# Editing an antibody against a head-tail connector protein

The binder in this study covered a mostly helical surface of a head-tail connector protein from Eubacteriales. The patch mixed exposed leucine, isoleucine and tyrosine with several acidic residues and a couple of arginines.

Target sequence (possibly one domain of the protein): MRISDVTPGTVAEYARLPEGSYTEMELRGIMAAARQYIEGYTGIKQYPENPEGPALDDYEDLTLAYLILCQDLYDNRSTQQDNAAVNRTLDTILGMHGRNLVCG

The starting binder was an antibody Fv, made of heavy-chain (HC) and light-chain (LC) variable domains: VH: EVQLVESGGGLVQPGGSLRLSCAASGFTYIVEVDNWVRQAPGKGLEWVSYIIRAIGSTYYADSVKGRFTISRDNAKNSLYLQMNSLRAEDTAVYYCARLELKIKSGKKDWHWGQGTLVTVSS VL: DIQLTQSPSSLSASVGDRVTITCQASQDIRDYLNWYQQKPGKAPKLLIYDATTLQTGVPSRFSGSGSGTDFTFTISSLQPEDIATYYCQQLGLFRPSTFGGGTKVEIK

Modelled complex:
Amino acid sequence: MRISDVTPGTVAEYARLPEGSYTEMELRGIMAAARQYIEGYTGIKQYPENPEGPALDDYEDLTLAYLILCQDLYDNRSTQQDNAAVNRTLDTILGMHGRNLVCG
Amino acid sequence: EVQLVESGGGLVQPGGSLRLSCAASGFTYIVEVDNWVRQAPGKGLEWVSYIIRAIGSTYYADSVKGRFTISRDNAKNSLYLQMNSLRAEDTAVYYCARLELKIKSGKKDWHWGQGTLVTVSS
Amino acid sequence: DIQLTQSPSSLSASVGDRVTITCQASQDIRDYLNWYQQKPGKAPKLLIYDATTLQTGVPSRFSGSGSGTDFTFTISSLQPEDIATYYCQQLGLFRPSTFGGGTKVEIK
């Protein structure tokens, strides 16, 4: 699955959201925020200007990170996030694609 | 609470095919990684394959690549292993096992089925 | 594929003894190592995940340590119910998993 294959329904199923607890517009906003966060962190774009350069859709692990982040943003949409639990899987995936931010 | 039940084991001749199923009950708000693990009689554990539920990515042990296919039916909450070109060395008890990673707590839960016996013999 | 070399293949110890089992990975796996207990005729039971984290409901006499390539599993005081075979497993996402060869633990 690529990031471009993810729909609001995909996010709702992944997060197991109750029917009627969300709107499509709400999830699309969360999806846009999650994509922008990953793009900023990794330096990899969904639609790169160089079509031969890396794109988010090239990396299946970034799709998992994207879904995790969508769920995290949804779960925290109504509360202040001050020391949200560090998701170790999310940090690991993003760190493998980070701009030399990895410390040994 | 997650419960896993394997089925589809049995006796099959070398070169034959068999499809294993694992029915799961229960849901979580986590990353799910569904595995097949086998154990030949009197031998150790051997990992066979896993699939990451959320994205459909699959991984295989070298001993089964090209012969076995893992798949999932998300609507039925079921895991499958299609086994083709079976060999005597594929004789084992096959377990399904689910890793559930709880995002907020960071805790990992592992659930195992009871196993199903596959015997490959002429 | 990552190879896990588990030592010893078997051991005998007395009740109350400290038991130590090692697992060595062929490359750096950080702390993505699990320890399992398996009794005859039963599915494996997870004891420790991520090298050091004790699974809920597992007695505190079980512990794990290590990172990178060298890992240790310890039973601080062996009990009769700890007779089993123990396995290490590496499992990181986006790569094949592997198990160690197992360590059979018996009471003298």
């Amino acid at each position: 699955m690529r990031i471009s294959d993810v729909t609001p329904g995909t996010v709702a199923e992944y997060a197991r959201l109750p029917e009627g607890s969300y709107t499509e517009m709400e999830l699309r906003g969360i999806m846009a925020a999650a994509r922008q966060y990953i793009e900023g962190y990794t330096g990899i774009k969904q639609y790169p200007e160089n079509p031969e350069g890396p794109a988010l859709d090239d990396y299946e692990d970034l799709t998992l990170a994207y879904l995790i982040l969508c769920q995290d943003l949804y779960d925290n949409r109504s509360t202040q996030q001050d020391n949200a639990a560090v998701n170790r899987t999310l940090d690991t995936i993003l760190g493998m694609h980070g701009r030399n931010l990895v410390c040994g | 609470e997650v419960q896993l039940v394997e089925s589809g084991g049995g006796l099959v001749q070398p070169g034959g095919s068999l499809r294993l199923s694992c029915a799961a009950s229960g849901f979580t708000y986590i990353v799910e990684v569904d595995n097949w693990v086998r154990q030949a009689p009197g031998k150790g554990l051997e990992w066979v394959s896993y699939i990451i539920r959320a994205i459909g990515s699959t991984y295989y042990a070298d001993s089964v690549k090209g012969r076995f296919t893992i798949s999932r039916d998300n609507a039925k909450n079921s895991l499958y292993l299609q086994m083709n070109s079976l060999r005597a060395e594929d004789t084992a008890v096959y377990y399904c096992a689910r890793l559930e990673l709880k995002i907020k707590s960071g805790k990992k839960d592992w659930h195992w089925g009871q196993g199903t016996l596959v015997t490959v013999s002429s | 594929d990552i190879q896990l070399t588990q030592s010893p293949s078997s051991l005998s110890a007395s009740v109350g003894d400290r038991v130590t089992i090692t697992c060595q990975a062929s490359q750096d796996i950080r702390d993505y190592l699990n320890w399992y207990q398996q009794k005859p005729g039963k599915a494996p039971k997870l004891l420790i995940y991520d090298a050091t984290t004790l699974q809920t409901g597992v007695p505190s006499r079980f512990s794990g340590s290590g990172s990178g390539t060298d890992f240790t599993f310890t039973i601080s005081s062996l009990q009769p119910e700890d007779i089993a075979t123990y396995y290490c497993q590496q499992l990181g996402l986006f790569r094949p998993s592997t198990f160690g060869g197992g360590t059979k633990v018996e009471i003298k």

Residues are numbered sequentially along each chain, with no antibody numbering scheme. Antibody residues carry HC or LC, and the rest belong to the target. All structures and binding changes here are a model's predictions, not laboratory observations.

A script chose the edits. Each variant was built on the best design so far, called the reference, and compared with it.

## 1. HC Lys102

Changing HC lysine 102 to aspartate gave a predicted gain in binding. Neither side chain made a steady target contact from this spot in CDR-H3. Elsewhere, HC Leu101 began to pack against Met96, and LC Tyr32 formed a hydrogen bond to the Met96 backbone. The charge reversal may have acted indirectly, by changing how the loop settled. This variant became the reference.

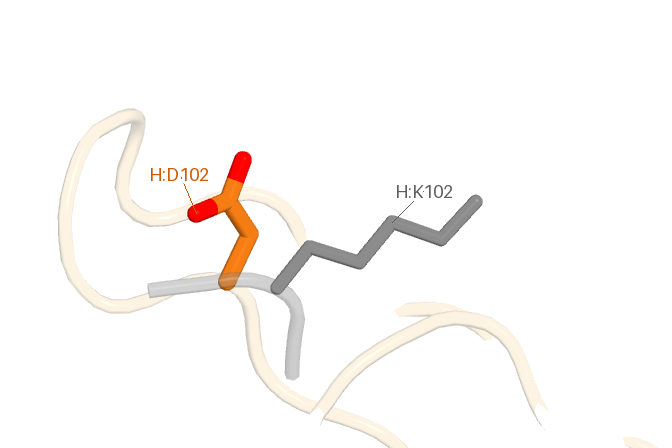
HC lysine 102 to aspartate, with the old side chain gray and the new one orange; target residues are blue in these close-ups, but none lies near enough to appear here. Dashes in these pictures mark polar contacts in a single prediction; some don't hold up in repeat predictions, and the text doesn't count them.

## 2. HC Phe27

With HC phenylalanine 27 changed to aspartate, computed binding went down sharply. The CDR-H1 ring had rested against Arg16, in a target loop, and the variant could not be placed reliably on the target. Aspartate might seem a natural partner for arginine, but it lacks the broad face that probably mattered here.

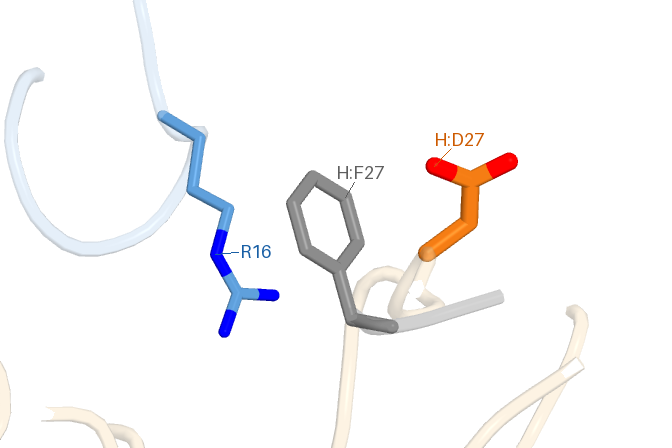
HC phenylalanine 27 to aspartate, overlaid on the reference pose beside Arg16.

## 3. LC Leu93

Swapping LC leucine 93 to methionine brought a large predicted loss. This CDR-L3 leucine had only grazed Leu64 and His97, yet with methionine no convincing complex emerged. Such faint contacts did not explain the size of the drop.

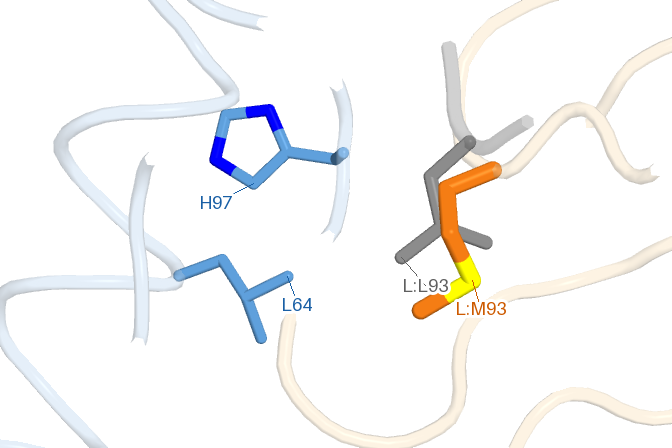
LC leucine 93 to methionine, overlaid on the reference pose with Leu64 and His97.

## 4. HC Val31

The edit of HC valine 31 to tryptophan made the antibody far less likely to bind, by the model. The CDR-H1 valine had packed against Ile68 on a target helix, a snug pairing of small hydrophobic groups. The variant's position was uncertain, perhaps because the much larger ring did not fit there.

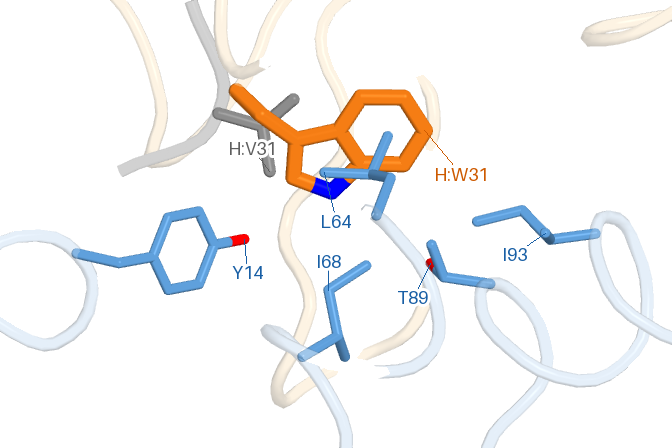
HC valine 31 to tryptophan, shown with Tyr14, Leu64, Ile68, Thr89 and Ile93.

## 5. HC Arg53

Changing HC arginine 53 to tyrosine sent computed binding steeply down. From CDR-H2, the arginine had hydrogen-bonded to the Tyr14 backbone while sitting near the equally positive Arg16. Tyrosine removed that like-charge pairing but left no dependable pose, suggesting that arginine's reach and hydrogen bond outweighed any repulsion.

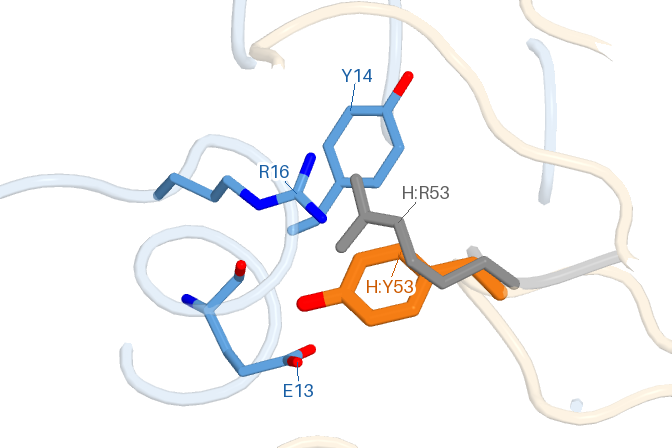
HC arginine 53 to tyrosine, overlaid on the reference pose with Glu13, Tyr14 and Arg16.

## 6. HC Leu101

A large predicted loss followed the edit of HC leucine 101 to proline. The leucine had lain against Met96, and the model could not settle on a placement for the variant. Proline shortens the side chain and restricts the backbone, either of which could have disturbed CDR-H3.

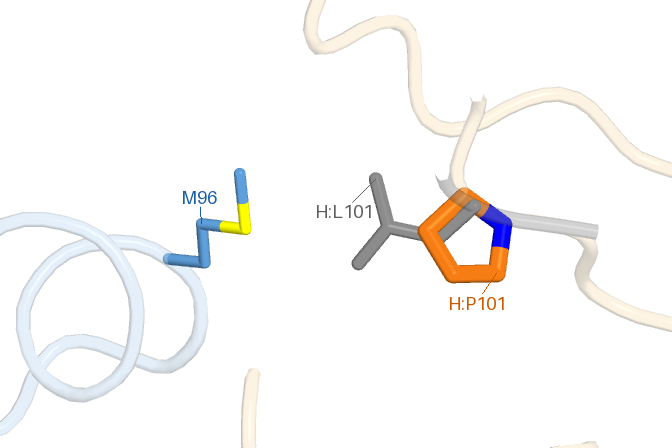
HC leucine 101 to proline, overlaid on the reference pose beside Met96.

## 7. HC Ile103

With HC isoleucine 103 changed to threonine, computed binding went up. Isoleucine had packed only on Ile68. Threonine kept that contact, added packing on Thr89 and hydrogen-bonded to Asn87, while its backbone formed hydrogen bonds with Arg88 and Thr89. Having both a methyl and a hydroxyl probably suited this border between hydrophobic and polar surface.

Other contacts moved too. HC Ile30 met Ala15 and Arg16, HC Val31 switched from Ile68 to Tyr14, and both Met96 contacts from variant 1 disappeared. The threonine was carried forward alongside HC Asp102.

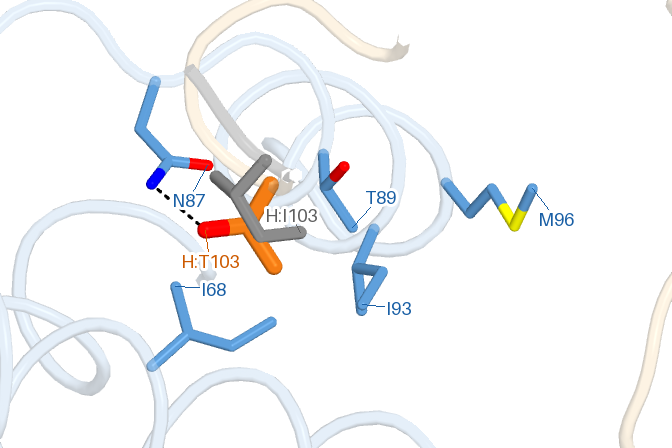
HC isoleucine 103 to threonine, shown with Ile68, Asn87, Thr89, Ile93 and Met96.

## 8. LC Leu93

Applied to the new reference, LC leucine 93 to methionine again produced a large predicted loss. The leucine now had no steady target contact, and the variant again lacked a trustworthy pose. The branched side chain may have supported the shape of CDR-L3, but the contacts offered no explanation.

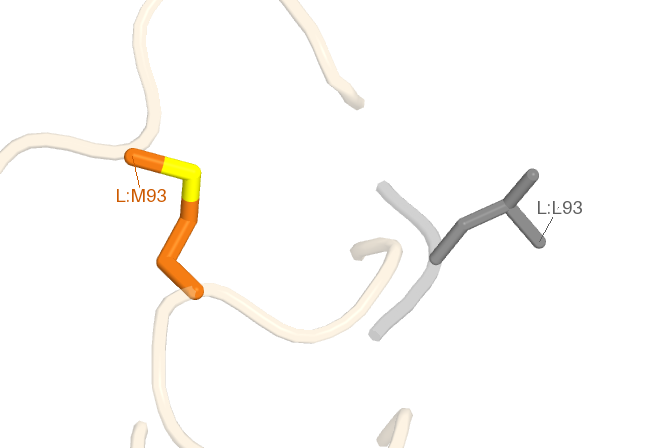
LC leucine 93 to methionine, overlaid on the reference pose, with no target residue near enough to draw.

## 9. HC Thr103

Changing HC threonine 103 to valine left the antibody much less likely to bind, by the model. Valine packed on Ile68, Thr89 and Thr92, but the hydrogen bonds to Asn87, Arg88 and Thr89 were gone. The pose shifted: HC Val31 returned to Ile68, HC Ile30 left Ala15 and Arg16, and HC Arg53 stopped packing on Arg16.

Valine is close to threonine in shape but has no hydroxyl. Since isoleucine had also fared worse than threonine, that hydroxyl was probably what set this residue apart.

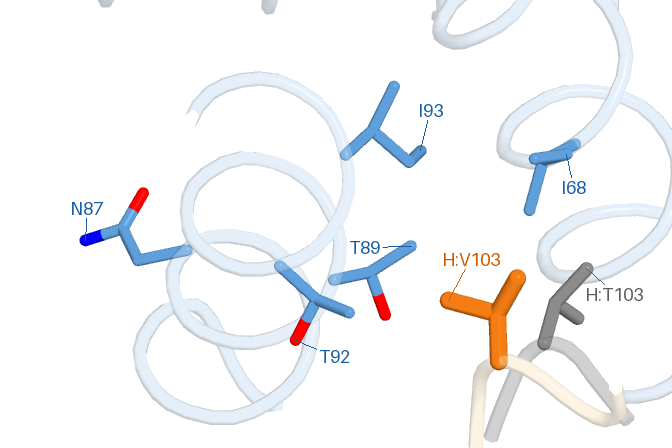
HC threonine 103 to valine, shown with Ile68, Asn87, Thr89, Thr92 and Ile93.

## 10. HC Ala54

Trimming HC alanine 54 to glycine yielded a predicted gain. The CDR-H2 alanine had packed on Tyr14, whereas glycine only brushed Met1, Tyr14 and Leu67. HC Ile52 gained packing on Leu64, HC Ile30 moved from Ala15 and Arg16 to Gln71, and HC Val31 traded Tyr14 for Ile68.

Losing the methyl, or gaining backbone freedom, may have let the loops sit better against the helix carrying Leu64, Ile68 and Gln71. Glycine joined HC Asp102 and HC Thr103 in the reference.

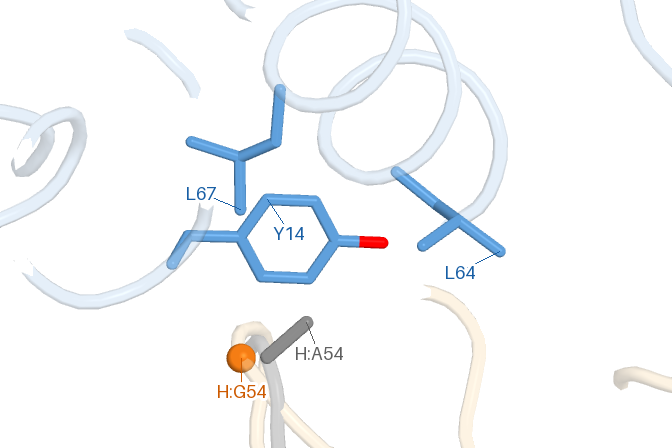
HC alanine 54 to glycine, shown with Tyr14, Leu64 and Leu67.

## 11. LC Phe94

Computed binding fell a long way when LC phenylalanine 94 was changed to histidine. The CDR-L3 ring had lain across Glu60, Asp61 and Leu64, and histidine gave no reliable complex. Despite the two acids, the spot seemed to suit a nonpolar ring, which can cover leucine and the carbon portions of its neighbors.

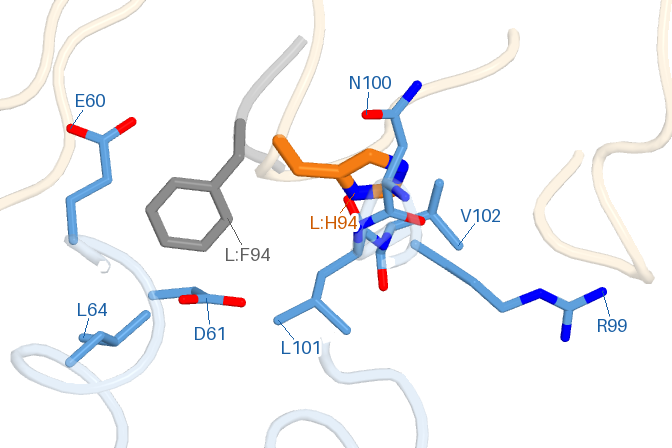
LC phenylalanine 94 to histidine, overlaid on the reference pose with target residues including Glu60, Asp61 and Leu64.

## 12. LC Phe94

The edit of LC phenylalanine 94 to tyrosine also caused a large predicted loss. Tyrosine added just a hydroxyl to the ring that had covered Glu60, Asp61 and Leu64, yet the pose became uncertain. Together with histidine, this suggested little tolerance for polar atoms on that ring.

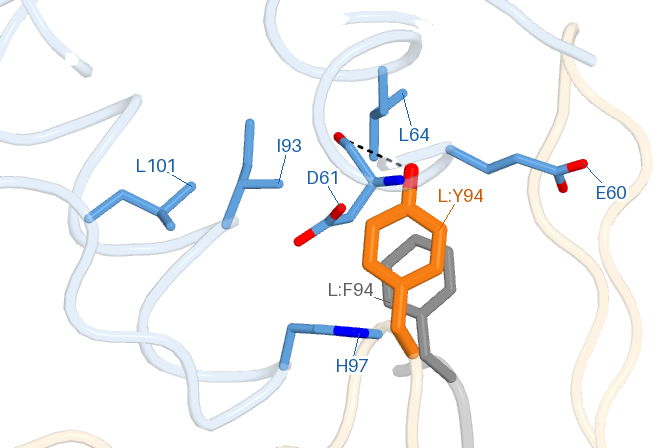
LC phenylalanine 94 to tyrosine, shown with Glu60, Asp61, Leu64, Ile93, His97 and Leu101.

## 13. HC Phe27

Changing HC phenylalanine 27 to serine made the antibody less likely to bind, by the model. Serine replaced the ring's packing on Arg16 with a hydrogen bond, and HC Arg53 lost its own packing there. As with aspartate, a small polar group appeared to be a poor substitute for an aromatic face.

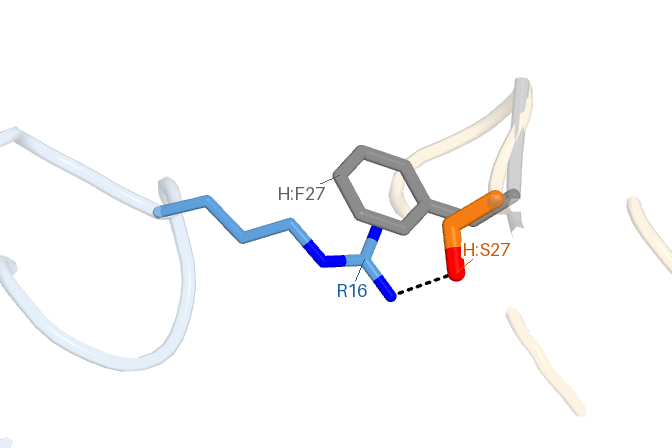
HC phenylalanine 27 to serine, shown beside Arg16.

## 14. LC Leu91

For LC leucine 91 to phenylalanine, the result was a large predicted loss. The leucine had made no steady target contact, and the variant had no well-defined pose. Crowding within the antibody around CDR-L3 was possible, though the contacts could not account for the result.

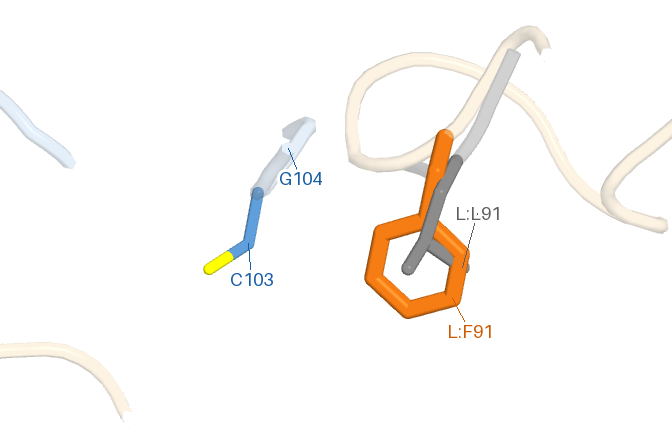
LC leucine 91 to phenylalanine, overlaid on the reference pose with Cys103 and Gly104.

## 15. HC Arg53

Reversing a charge, HC arginine 53 to glutamate, drove computed binding far down. In this reference the arginine packed on Tyr14 and Arg16 and hydrogen-bonded to the Tyr14 backbone. Glutamate could in principle have attracted Arg16, but the model found no firm placement. Like tyrosine, it probably could not reproduce arginine's long, hydrogen-donating reach.

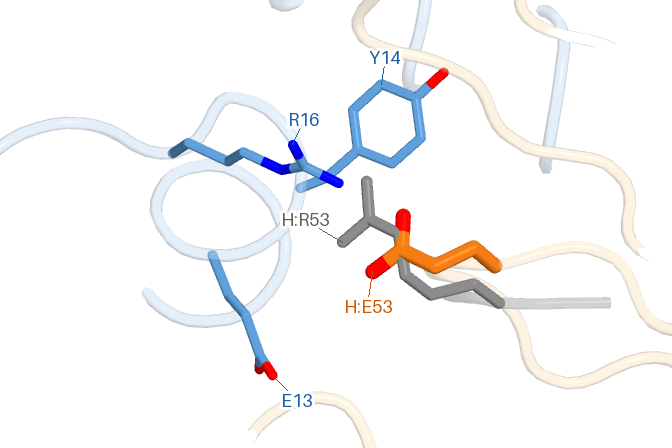
HC arginine 53 to glutamate, overlaid on the reference pose with Glu13, Tyr14 and Arg16.

## 16. HC Ser105

Changing HC serine 105 to threonine left computed binding about the same. Serine had made no steady target contact from CDR-H3. The threonine variant showed a backbone hydrogen bond to Arg88, plus one between the backbones of HC Thr103 and Thr89. These brought no clear advantage, so serine stayed.

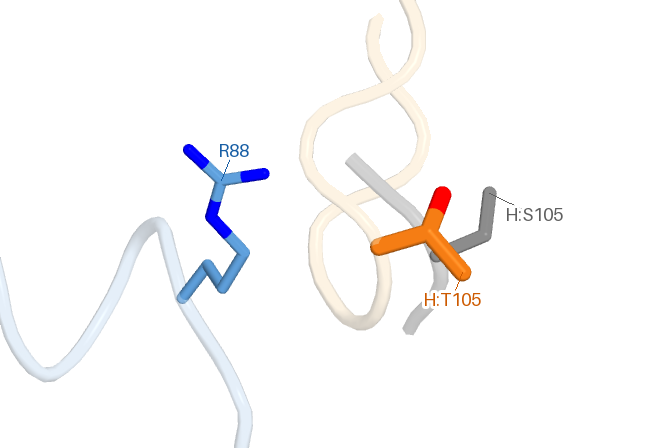
HC serine 105 to threonine, shown beside Arg88.

## What this target wants

The best design was variant 10, carrying HC lysine 102 to aspartate, HC isoleucine 103 to threonine and HC alanine 54 to glycine. It showed a large predicted gain over the start, with moderate confidence in the modelled interface.

Final sequence: VH: EVQLVESGGGLVQPGGSLRLSCAASGFTYIVEVDNWVRQAPGKGLEWVSYIIRGIGSTYYADSVKGRFTISRDNAKNSLYLQMNSLRAEDTAVYYCARLELDTKSGKKDWHWGQGTLVTVSS VL: DIQLTQSPSSLSASVGDRVTITCQASQDIRDYLNWYQQKPGKAPKLLIYDATTLQTGVPSRFSGSGSGTDFTFTISSLQPEDIATYYCQQLGLFRPSTFGGGTKVEIK

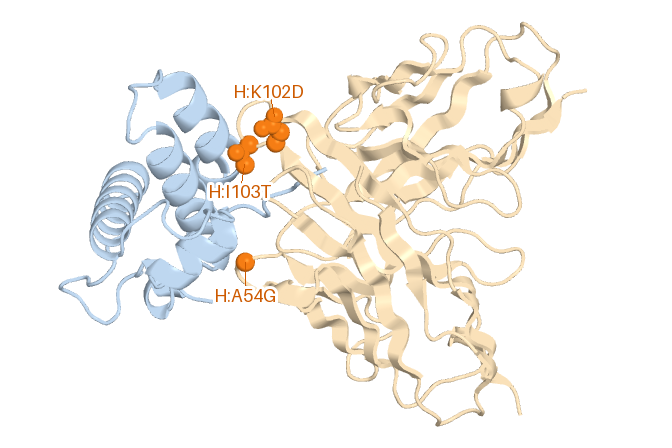
The final complex, with the target pale blue, the binder pale orange and the side chains that differ from the start as orange spheres.

The predictions favored nonpolar cover for the helix bearing Leu64 and Ile68: phenylalanine at LC 94, compact valine at HC 31, and HC Ile52 and HC Ile55 against Leu64. Around Tyr14 and Arg16, they favored an aromatic ring at HC 27, arginine at HC 53 and glycine at HC 54.

In CDR-H3, the model preferred threonine at HC 103, against Ile68 and Thr89, although its hydrogen bonds did not persist in every structure. Aspartate beat lysine at HC 102 without direct contact. Untested polar contacts completed the interface: HC Glu32 with Arg16, HC Ser57 and HC Tyr59 with Glu60, and HC Lys104 with Asp72.

The predictions argued against placing acids at HC 27 or HC 53 simply to match Arg16, adding bulk at HC 31, putting proline at HC 101 or making the LC 94 ring more polar. They also favored keeping the leucines at LC 91 and LC 93, where modest edits were costly despite little or no contact with the target.